# Reading an Interface Around Asp77: A Two-Helix Binder on a PIN-Family Toxin

Asp77 is a good place to start reading this site. It sits in a target loop, and in the starting model three basic binder residues crowd it: Arg27 and Arg30 form salt bridges with it, and Lys23 lies against it. Around this charged corner the target is mixed. Leu32, Leu64, Val68 and Leu72 offer nonpolar surface, while Arg33, Asp67, Glu71 and Glu74 add charge.

The target is a putative toxin of the PIN family from a Gemmatimonadota bacterium, and PIN-domain toxins are typically RNA-cutting enzymes. The binder is a 64-residue miniprotein whose helix 1 and helix 2 both face the target. All structures here are models, and whether an edit strengthens, weakens or preserves binding is judged by computation, not by experiment.

Target sequence: MSTDRVPRLVLDTNLFVGWIFRPQAPAPARILRDWSAGRLRVCTSPAVLREVRATLGRLPATALRRDVIFELLENPDVTEVLEEVADSGWRCADPEDDKFLHLALAAEADALLTSDRALLAVHDFPVPVLKSGQWLRESRRRTE

Starting binder sequence: DEEEDEDEVIEFLLEIVMFLIEKSKRRAAREGGDSGASRRQIRRLILLMRRVMARYRRARRERQ

Co-folded model of the target and the binder:
């Protein structure tokens, strides 16, 4: 547990959806602020980026909010894109979400953030799978 | 779909974009000014910042 590196996070696509519709929700707003300031690093992959683009592209309105999210995702100072993500062997109840498990391991993530029950239910996964509020609470405890 | 907090959202978006501009400029300086990719990224961010500011000014006019 090095204090010299920022936390590395993998984000479920639905976090961005929640942010677009409820921009004042405290947890997403805090995470986006920390991300933009470089106080945390987001790790992603081409497969995850394709899902984010497809999902956010279907939402009504808010082109400006989507464009800001994509500038975050495309900025190598705050976001790392892992071009090659190996199948980790881990699975969740929703096969379309297995890619987040593979990515979290490949990225050596400190946490995978999601509210998806399939991901939250994976037993003994080596990377913590947390809701955004749990992550923020856990981070605050570490500074005590 | 409450709109009464739009000013706060717009200010938040501006903060995000300004942080990214600062990060990109620091990276460009560190790398000796890689002019192609870094310049395009910074230009995109400045244009995005201008779009955020235009939205902010529009929101203020609508309150007057």
């Amino acid at each position: 547990m090095s204090t010299d590196r920022v936390p590395r996070l993998v984000l479920d696509t639905n976090l961005f959806v929640g942010w677009i519709f409820r921009p004042q929700a405290p947890a997403p707003a805090r995470i986006l602020r920390d991300w933009s300031a470089g106080r945390l690093r987001v790790c992603t992959s081409p497969a995850v980026l394709r899902e984010v683009r497809a999902t956010l592209g279907r939402l009504p309105a808010t082109a400006l909010r989507r464009d800001v999210i994509f500038e975050l995702l495309e900025n190598p100072d705050v976001t790392e894109v892992l071009e090659e993500v190996a199948d980790s062997g881990w699975r969740c109840a929703d096969p379309e979400d297995d890619k987040f498990l593979h990515l979290a391991l490949a990225a050596e993530a400190d946490a995978l953030l999601t509210s998806d029950r399939a991901l939250l239910a994976v037993h003994d996964f080596p990377v913590p799978v947390l809701k955004s509020g749990q992550w923020l609470r856990e981070s605050r405890r570490r500074t005590e | 779909d409450e709109e009464e907090d739009e000013d706060e959202v717009i200010e938040f978006l501006l903060e995000i974009v300004m942080f990214l501009i600062e990060k990109s400029k620091r990276r460009a300086a560190r790398e000796g000014g890689d002019s192609g990719a870094s310049r395009r990224q910074i230009r995109r961010l400045i244009l995005l910042m201008r779009r955020v500011m235009a939205r902010y000014r529009r929101a203020r006019r609508e309150r007057q």

Each round tries one or more edits on the template, the best design so far. An edit enters the template only if the prediction improves.

## Round 1: Phe12Trp/Leu13Asp

Both edits fall on helix 1 of the binder. Phe12 rests against the target's Ala29, Leu32 and Arg33, and Leu13 against its Leu64 and Val68.

The predicted classification of the mutant Phe12Trp/Leu13Asp is affinity-reducing, so the template stays as it was. Trp12 touches Gln24, Ala29 and Arg33 but no longer Leu32. Asp13 gains a salt bridge with Arg65 and keeps Val68, but loses Leu64. A charged side chain probably suits this nonpolar patch poorly, though the pair cannot be separated.

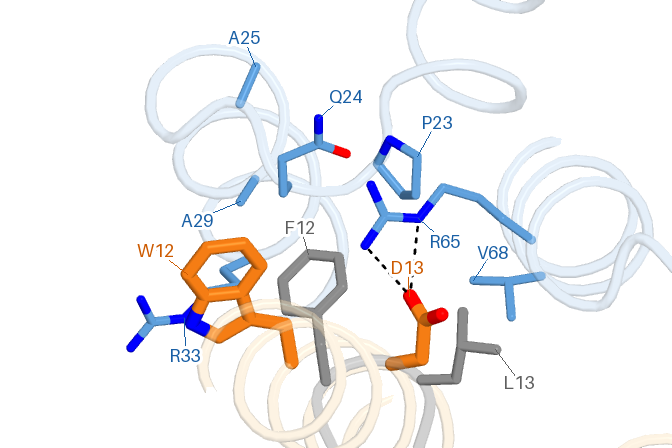
Close-up of Phe12Trp/Leu13Asp near target residues Gln24, Ala29, Arg33, Arg65 and Val68, with the old side chains gray, the new ones orange and the target's residues blue. Dashes in these pictures mark polar contacts in a single prediction; the text follows the consensus of the predictions, so the two can differ.

## Round 2: Phe19Asp

Phe19, further along helix 1, lies against the target's Ser36 and Ala37.

Phe19Asp, when placed in the template, is predicted to shift binding to the target favorably, and it is carried forward. Asp19 hydrogen-bonds to Ser36 and still lies against it. Nearby, the side chain of binder Lys23 now hydrogen-bonds to the backbone of Ala37. A likely reason is that a polar side chain matches Ser36 better than a large aromatic ring does.

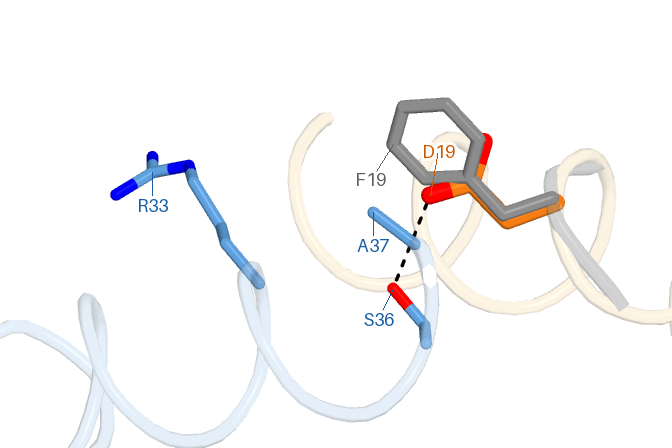
Close-up of Phe19Asp near target residues Arg33, Ser36 and Ala37.

## Round 3: Glu8His/Leu48Asn

Glu8, near the start of helix 1, makes only slight contact with the target's Gln24. Leu48, on helix 2, sits against Asp67 and Val68.

Looking at Glu8His/Leu48Asn, the predicted binding verdict is strongly unfavorable, and neither edit is kept. His8 gains a hydrogen bond and closer contact with Gln24. Asn48 hydrogen-bonds to Glu71 but gives up Asp67 and Val68, and binder Ile16 loses Leu32. The loss of nonpolar contact at position 48 may outweigh the new polar ones, but the round does not isolate it.

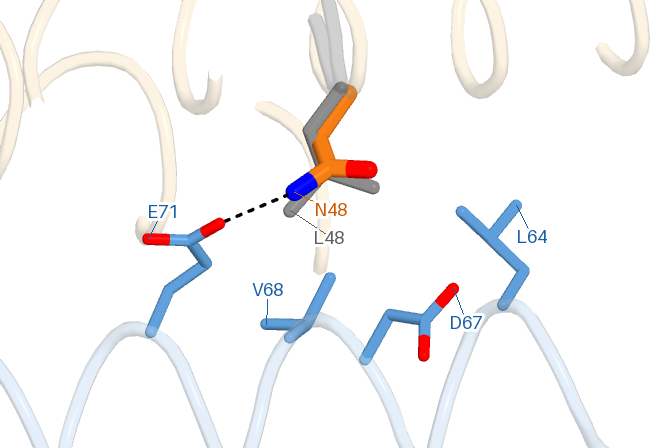
Close-up of Leu48Asn near target residues Leu64, Asp67, Val68 and Glu71.

## Round 4: Lys23Phe/Gln41Ala

Lys23 on helix 1 hydrogen-bonds to the backbone of the target's Ala37 and also touches Ala37, Asp77 and Val78. Gln41, at the start of helix 2, reaches the backbone of Glu74 with a side-chain hydrogen bond.

The mutant Lys23Phe/Gln41Ala is classified, by prediction, as affinity-enhancing, and both edits join the template. Phe23 keeps its contacts with Ala37, Asp77 and Val78 without the hydrogen bond, while Ala41 has no steady target contact. The aromatic ring may use the nonpolar surface of Ala37 and Val78 better than lysine does, though the two edits' effects remain entangled.

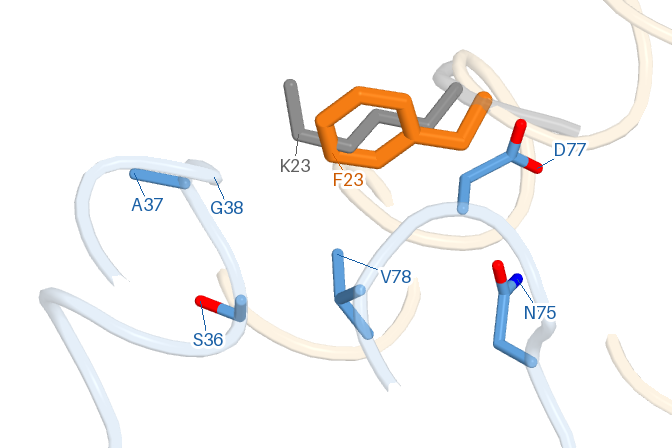
Close-up of Lys23Phe near target residues Ala37, Gly38, Asp77 and Val78.

## Round 5: Ile16Thr

Ile16 sits mid-helix 1, against the target's Ser36, Val68 and Leu72.

Ile16Thr, when placed in the template, is expected to shift binding to the target unfavorably, and the template keeps Ile16. Thr16 only grazes its neighbors. Binder Phe12 and Leu13 also lose Trp19, although Phe12 picks up Pro23 and Gln24. The smaller, more polar side chain probably fills this largely nonpolar spot less well.

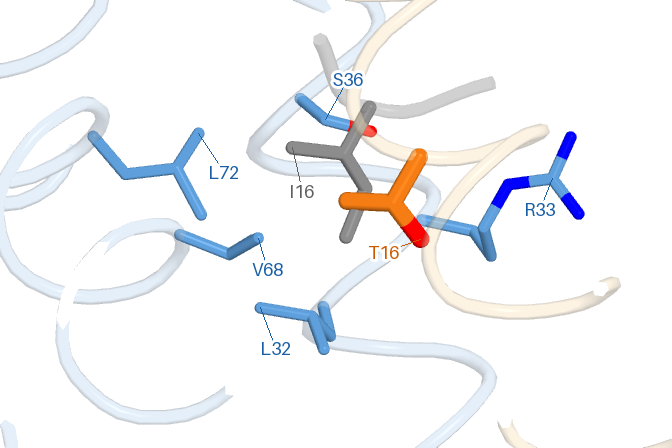
Close-up of Ile16Thr near target residues Leu32, Ser36, Val68 and Leu72.

## Round 6: Val9Met/Leu48Asn

Val9, on the first part of helix 1, touches the target's Pro23 and Gln24. Leu48 again lies against Asp67 and Val68.

Looking at Val9Met/Leu48Asn, the computed binding verdict is strongly unfavorable, so the template is unchanged. Met9 holds Pro23 and swaps Gln24 for Arg65. Asn48 now barely reaches Leu64, and this time it finds no hydrogen bond to Glu71. Lost nonpolar contact at position 48 is again a plausible cause, but Val9Met changes alongside it.

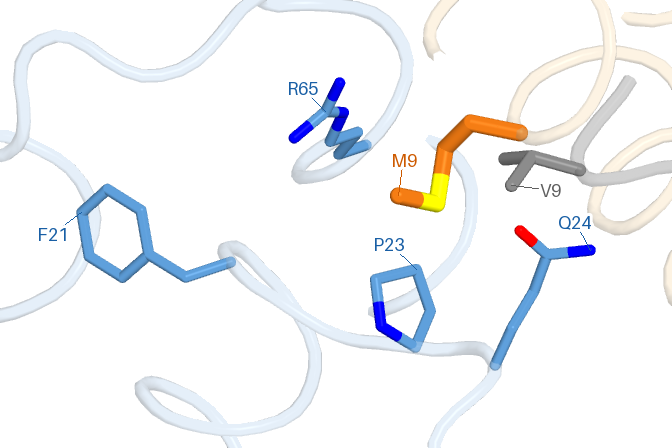
Close-up of Val9Met near target residues Phe21, Pro23, Gln24 and Arg65.

## Round 7: Ile16Ala/Arg27Ile

Ile16 holds the same contacts with Ser36, Val68 and Leu72. Arg27, toward the end of helix 1, touches the target's Pro76 and Asp77 and forms a salt bridge with Asp77.

The predicted classification of the mutant Ile16Ala/Arg27Ile is affinity-reducing, by a large margin, and the template stands. Ala16 makes only faint contact with Ser36, and Ile27 touches Asp77 without a salt bridge. The whole binder also shifts in the model, so other contacts move too. Lost bulk at position 16 and lost charge at position 27 could both contribute.

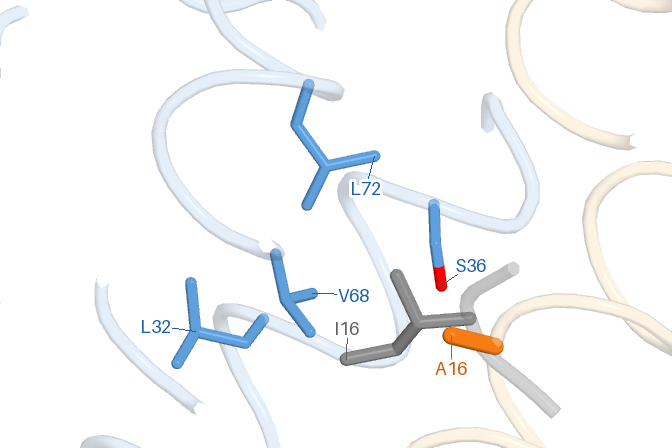
Close-up of Ile16Ala near target residues Leu32, Ser36, Val68 and Leu72.

## Round 8: Leu13Met/Asp19Asn

Leu13 touches the target's Trp19 and Val68. Asp19, one of the template's earlier edits, hydrogen-bonds to Ser36 and lies against it.

Leu13Met/Asp19Asn, when placed in the template, is predicted to shift binding to the target favorably, and both edits are carried forward. Met13 gives up Trp19 but reaches Leu64 and Arg65 while keeping Val68. Asn19 keeps both its hydrogen bond and its contact with Ser36. Methionine's long nonpolar side chain may suit Leu64 and Val68, but the gain belongs to the pair.

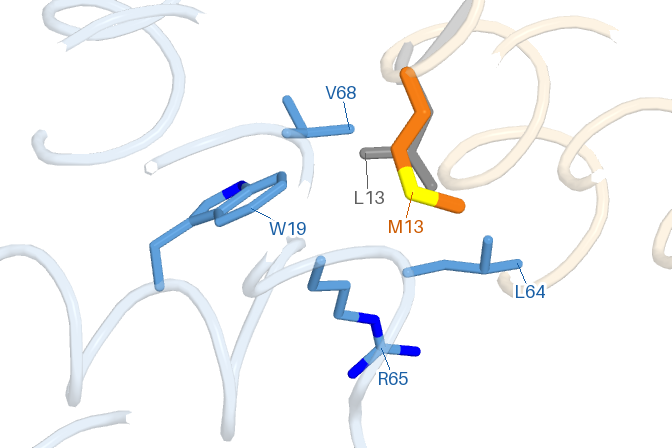
Close-up of Leu13Met near target residues Trp19, Leu64, Arg65 and Val68.

## Round 9: Leu45Arg/Leu48Ser

Both residues are on helix 2. Leu45 lies against the target's Glu71, and Leu48 against Asp67 and Val68.

Looking at Leu45Arg/Leu48Ser, the predicted binding verdict is strongly unfavorable, and the template keeps both leucines. Arg45 forms a salt bridge with Asp77 and touches Asn75 and Pro76, while Ser48 hydrogen-bonds to Glu71. Yet binder Arg30 loses its own salt bridge with Asp77. The charge pairing therefore seems to be rearranged more than added to, while nonpolar contact is lost.

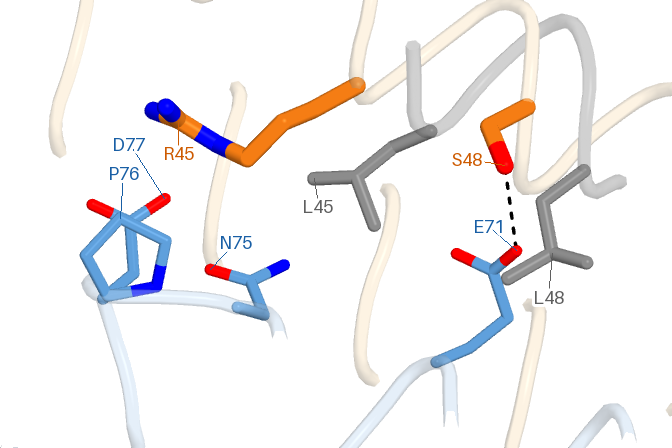
Close-up of Leu45Arg/Leu48Ser near target residues Glu71, Asn75, Pro76 and Asp77, with the old binder laid onto the new pose.

## Round 10: Arg27Tyr

Arg27 again touches Pro76 and Asp77 and forms its salt bridge with Asp77. Here it changes alone.

The mutant Arg27Tyr is classified, by prediction, as affinity-reducing, so Arg27 stays. Tyr27 still touches Asp77, but the salt bridge and the contact with Pro76 are gone. Tyrosine is uncharged at ordinary pH, so it cannot replace arginine's attraction to an acidic residue, which is the likeliest reason.

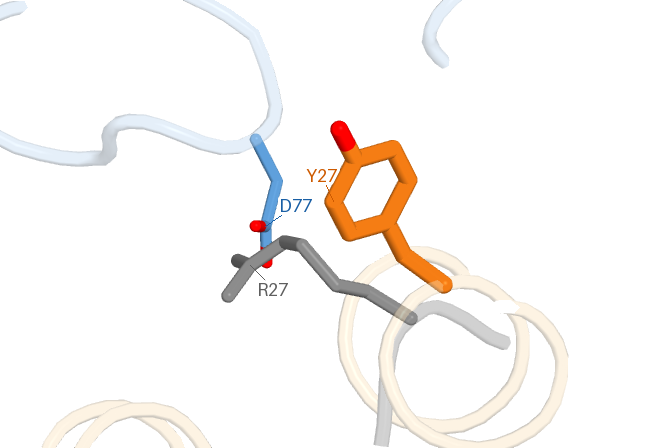
Close-up of Arg27Tyr near target residue Asp77, with the old binder laid onto the new pose.

## Round 11: Leu45Arg

This edit appeared in Round 9 with a partner and now stands alone. Leu45 rests against the target's Glu71.

Leu45Arg, when placed in the template, is expected to shift binding to the target unfavorably, and by a large margin. The template keeps Leu45. Arg45 still touches Glu71 and adds a salt bridge with it, while binder Ser24 loses its hydrogen bond to Asn75. The contacts alone do not explain so large a drop. Perhaps burying a charged side chain costs more than the salt bridge returns.

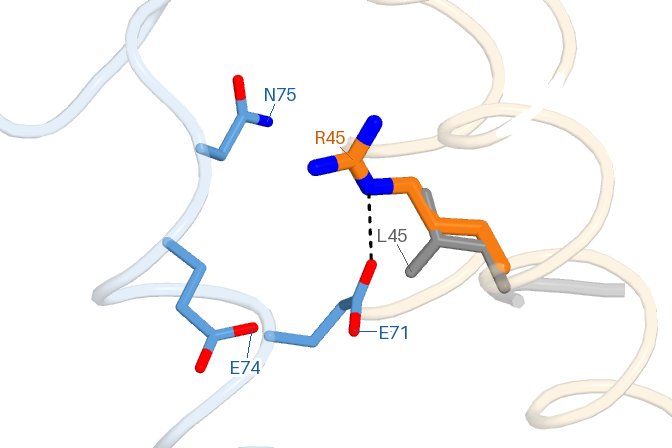
Close-up of Leu45Arg near target residues Glu71, Glu74 and Asn75.

## Round 12: Met49Leu/Val52Leu

Both edits are on helix 2. Met49 has no steady target contact, and Val52 just brushes the target's Leu64.

Looking at Met49Leu/Val52Leu, the predicted binding verdict is neutral, and the template is left unchanged. Leu52 settles against Leu64, but binder Met13 loses its contact with that same residue. Leu49 still has no steady contact. One nonpolar contact appears to replace another.

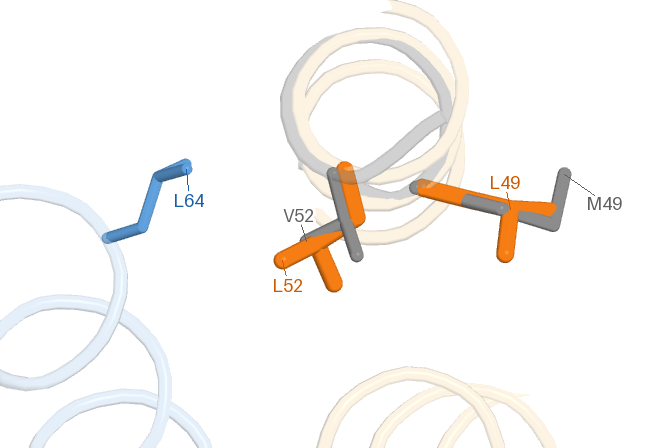
Close-up of Met49Leu/Val52Leu near target residue Leu64.

## Round 13: Val52Leu

Now the edit at position 52 is tried without its partner, starting from the same light touch on Leu64.

The predicted classification of the mutant Val52Leu is affinity-neutral, and the template keeps Val52. Leu52 again gains Leu64 while Met13 loses it. The same exchange of nonpolar contacts probably accounts for the flat result, with no sign that Met49Leu mattered in the previous round.

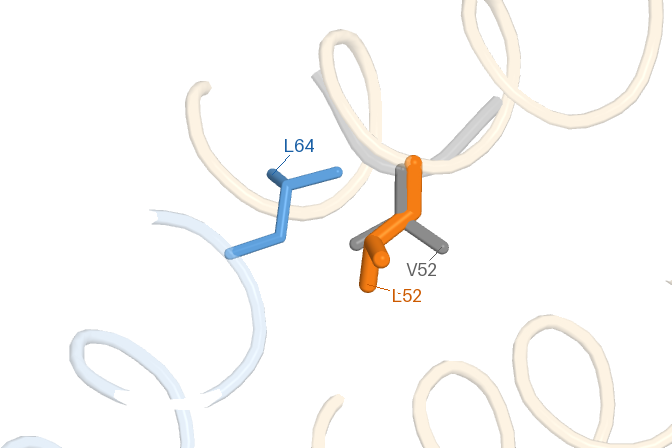
Close-up of Val52Leu near target residue Leu64.

## Round 14: Phe23Ile/Arg51Lys

Phe23 touches the target's Ala37, Gly38, Asp77 and Val78. Arg51, on helix 2, lies against Leu64 and forms a salt bridge with Asp67.

Phe23Ile/Arg51Lys, when placed in the template, is predicted to shift binding to the target unfavorably, so neither edit is kept. Ile23 holds Asp77 and Val78 but loses Ala37 and Gly38. Lys51 loses the salt bridge and barely meets Leu64. Elsewhere, Arg30 and Arg44 each lose a salt bridge. Smaller nonpolar reach at position 23 and weaker charge pairing at position 51 are both plausible causes.

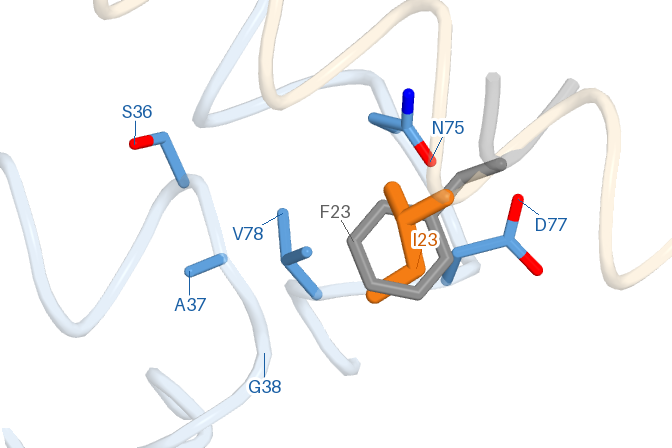
Close-up of Phe23Ile near target residues Ala37, Gly38, Asp77 and Val78.

## Round 15: Val9Thr/Leu45Arg

Val9 touches Pro23 and Gln24 on the target, and Leu45 lies against Glu71.

Looking at Val9Thr/Leu45Arg, the computed binding verdict is strongly unfavorable, and the template is unchanged. Thr9 keeps Pro23 and hydrogen-bonds to Gln24, while Glu8 loses its hydrogen bond there. Arg45 again pairs with Glu71 and also touches Asn75. Since Leu45Arg alone brought a large predicted loss, it probably weighs heavily here.

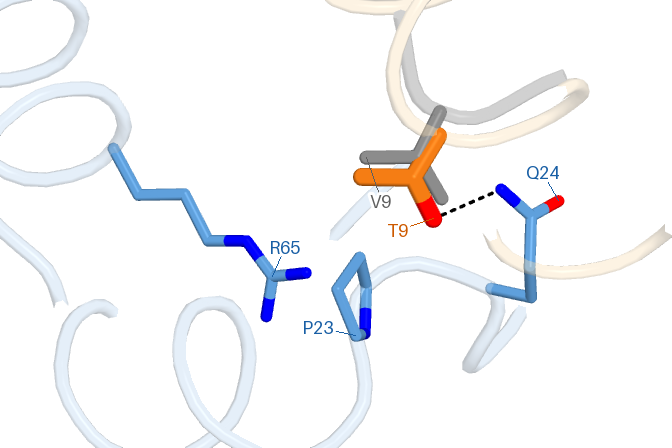
Close-up of Val9Thr near target residues Pro23, Gln24 and Arg65.

## Round 16: Leu45Arg/Tyr56Thr

Leu45 has its usual contact with Glu71. Tyr56, further along helix 2, has no steady target contact.

The mutant Leu45Arg/Tyr56Thr is classified, by prediction, as affinity-reducing, again by a large margin, so both original residues stay. Arg45 forms the salt bridge with Glu71 and touches Asn75, but Arg30 loses its salt bridge with Asp77. Thr56 remains out of contact. The charge placed at position 45 is again the likelier source of the loss.

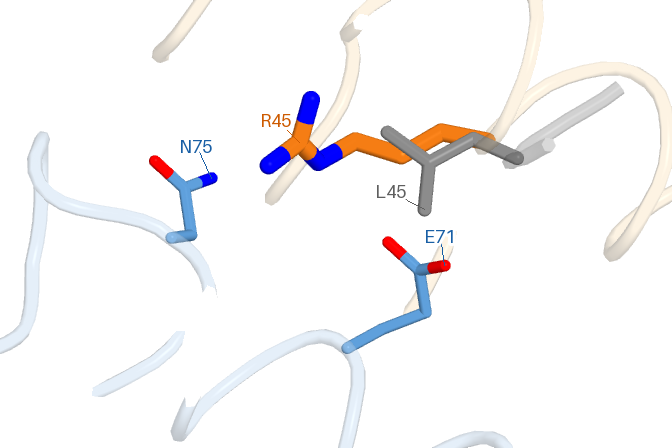
Close-up of Leu45Arg near target residues Glu71 and Asn75.

## Round 17: Val9Thr

Here the edit at position 9 stands alone, replacing a valine that touches Pro23 and Gln24.

Val9Thr, when placed in the template, is predicted to leave binding to the target where it was, and Val9 is retained. Thr9 keeps Pro23 and gains a hydrogen bond to Gln24, but Glu8 loses its own. One polar contact seems simply to stand in for another.

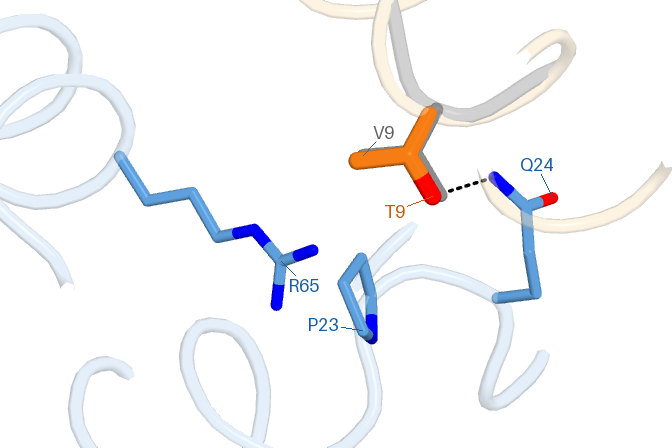
Close-up of Val9Thr near target residues Pro23, Gln24 and Arg65.

## The final design

The best design is the template as it stood after Round 8. It differs from the start by Leu13Met, Phe19Asn, Lys23Phe and Gln41Ala, and is predicted to bind far better than the start.

Final binder sequence: DEEEDEDEVIEFMLEIVMNLIEFSKRRAAREGGDSGASRRAIRRLILLMRRVMARYRRARRERQ

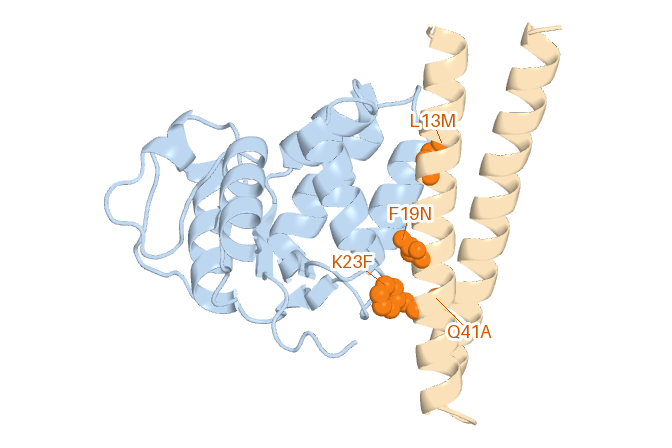
The whole final complex, with the target pale blue, the binder pale orange and the side chains that differ from the start shown as orange spheres.

## What this target wants from a binder

The predictions favor a nonpolar core flanked by well-placed charge. At position 16, a bulky nonpolar side chain such as isoleucine is favored against Val68 and Leu72; threonine alone looks worse, and alanine fared badly alongside another edit. Position 45 favors leucine over arginine in every trial, including the one that isolates it, so a salt bridge with Glu71 is no guarantee of a gain. Leucine also looks preferable at position 48, where asparagine and serine appear only in strongly unfavorable pairs. Methionine at position 13 is promising and aspartate doubtful, but both were tried only with partners.

Near Ser36, position 19 favors a small polar side chain. Aspartate improves on phenylalanine by itself, and asparagine keeps the same hydrogen bond in a favorable pair. Position 23 seems to suit phenylalanine, beside Ala37 and Val78, although its partners leave some doubt.

Arginine at position 27 is best kept for Asp77, since tyrosine loses the salt bridge and the predicted affinity with it. Arg30, Arg44 and Arg51 also pair with acidic target residues in the final model. Arg30 and Arg44 were never edited, and Arg51 only with a partner, so keeping them is a sensible inference, not a tested rule. Positions 9 and 52 tolerate the single swaps tried, threonine and leucine. The main things to avoid are polar or charged replacements in the nonpolar core, and new contacts that merely displace old ones.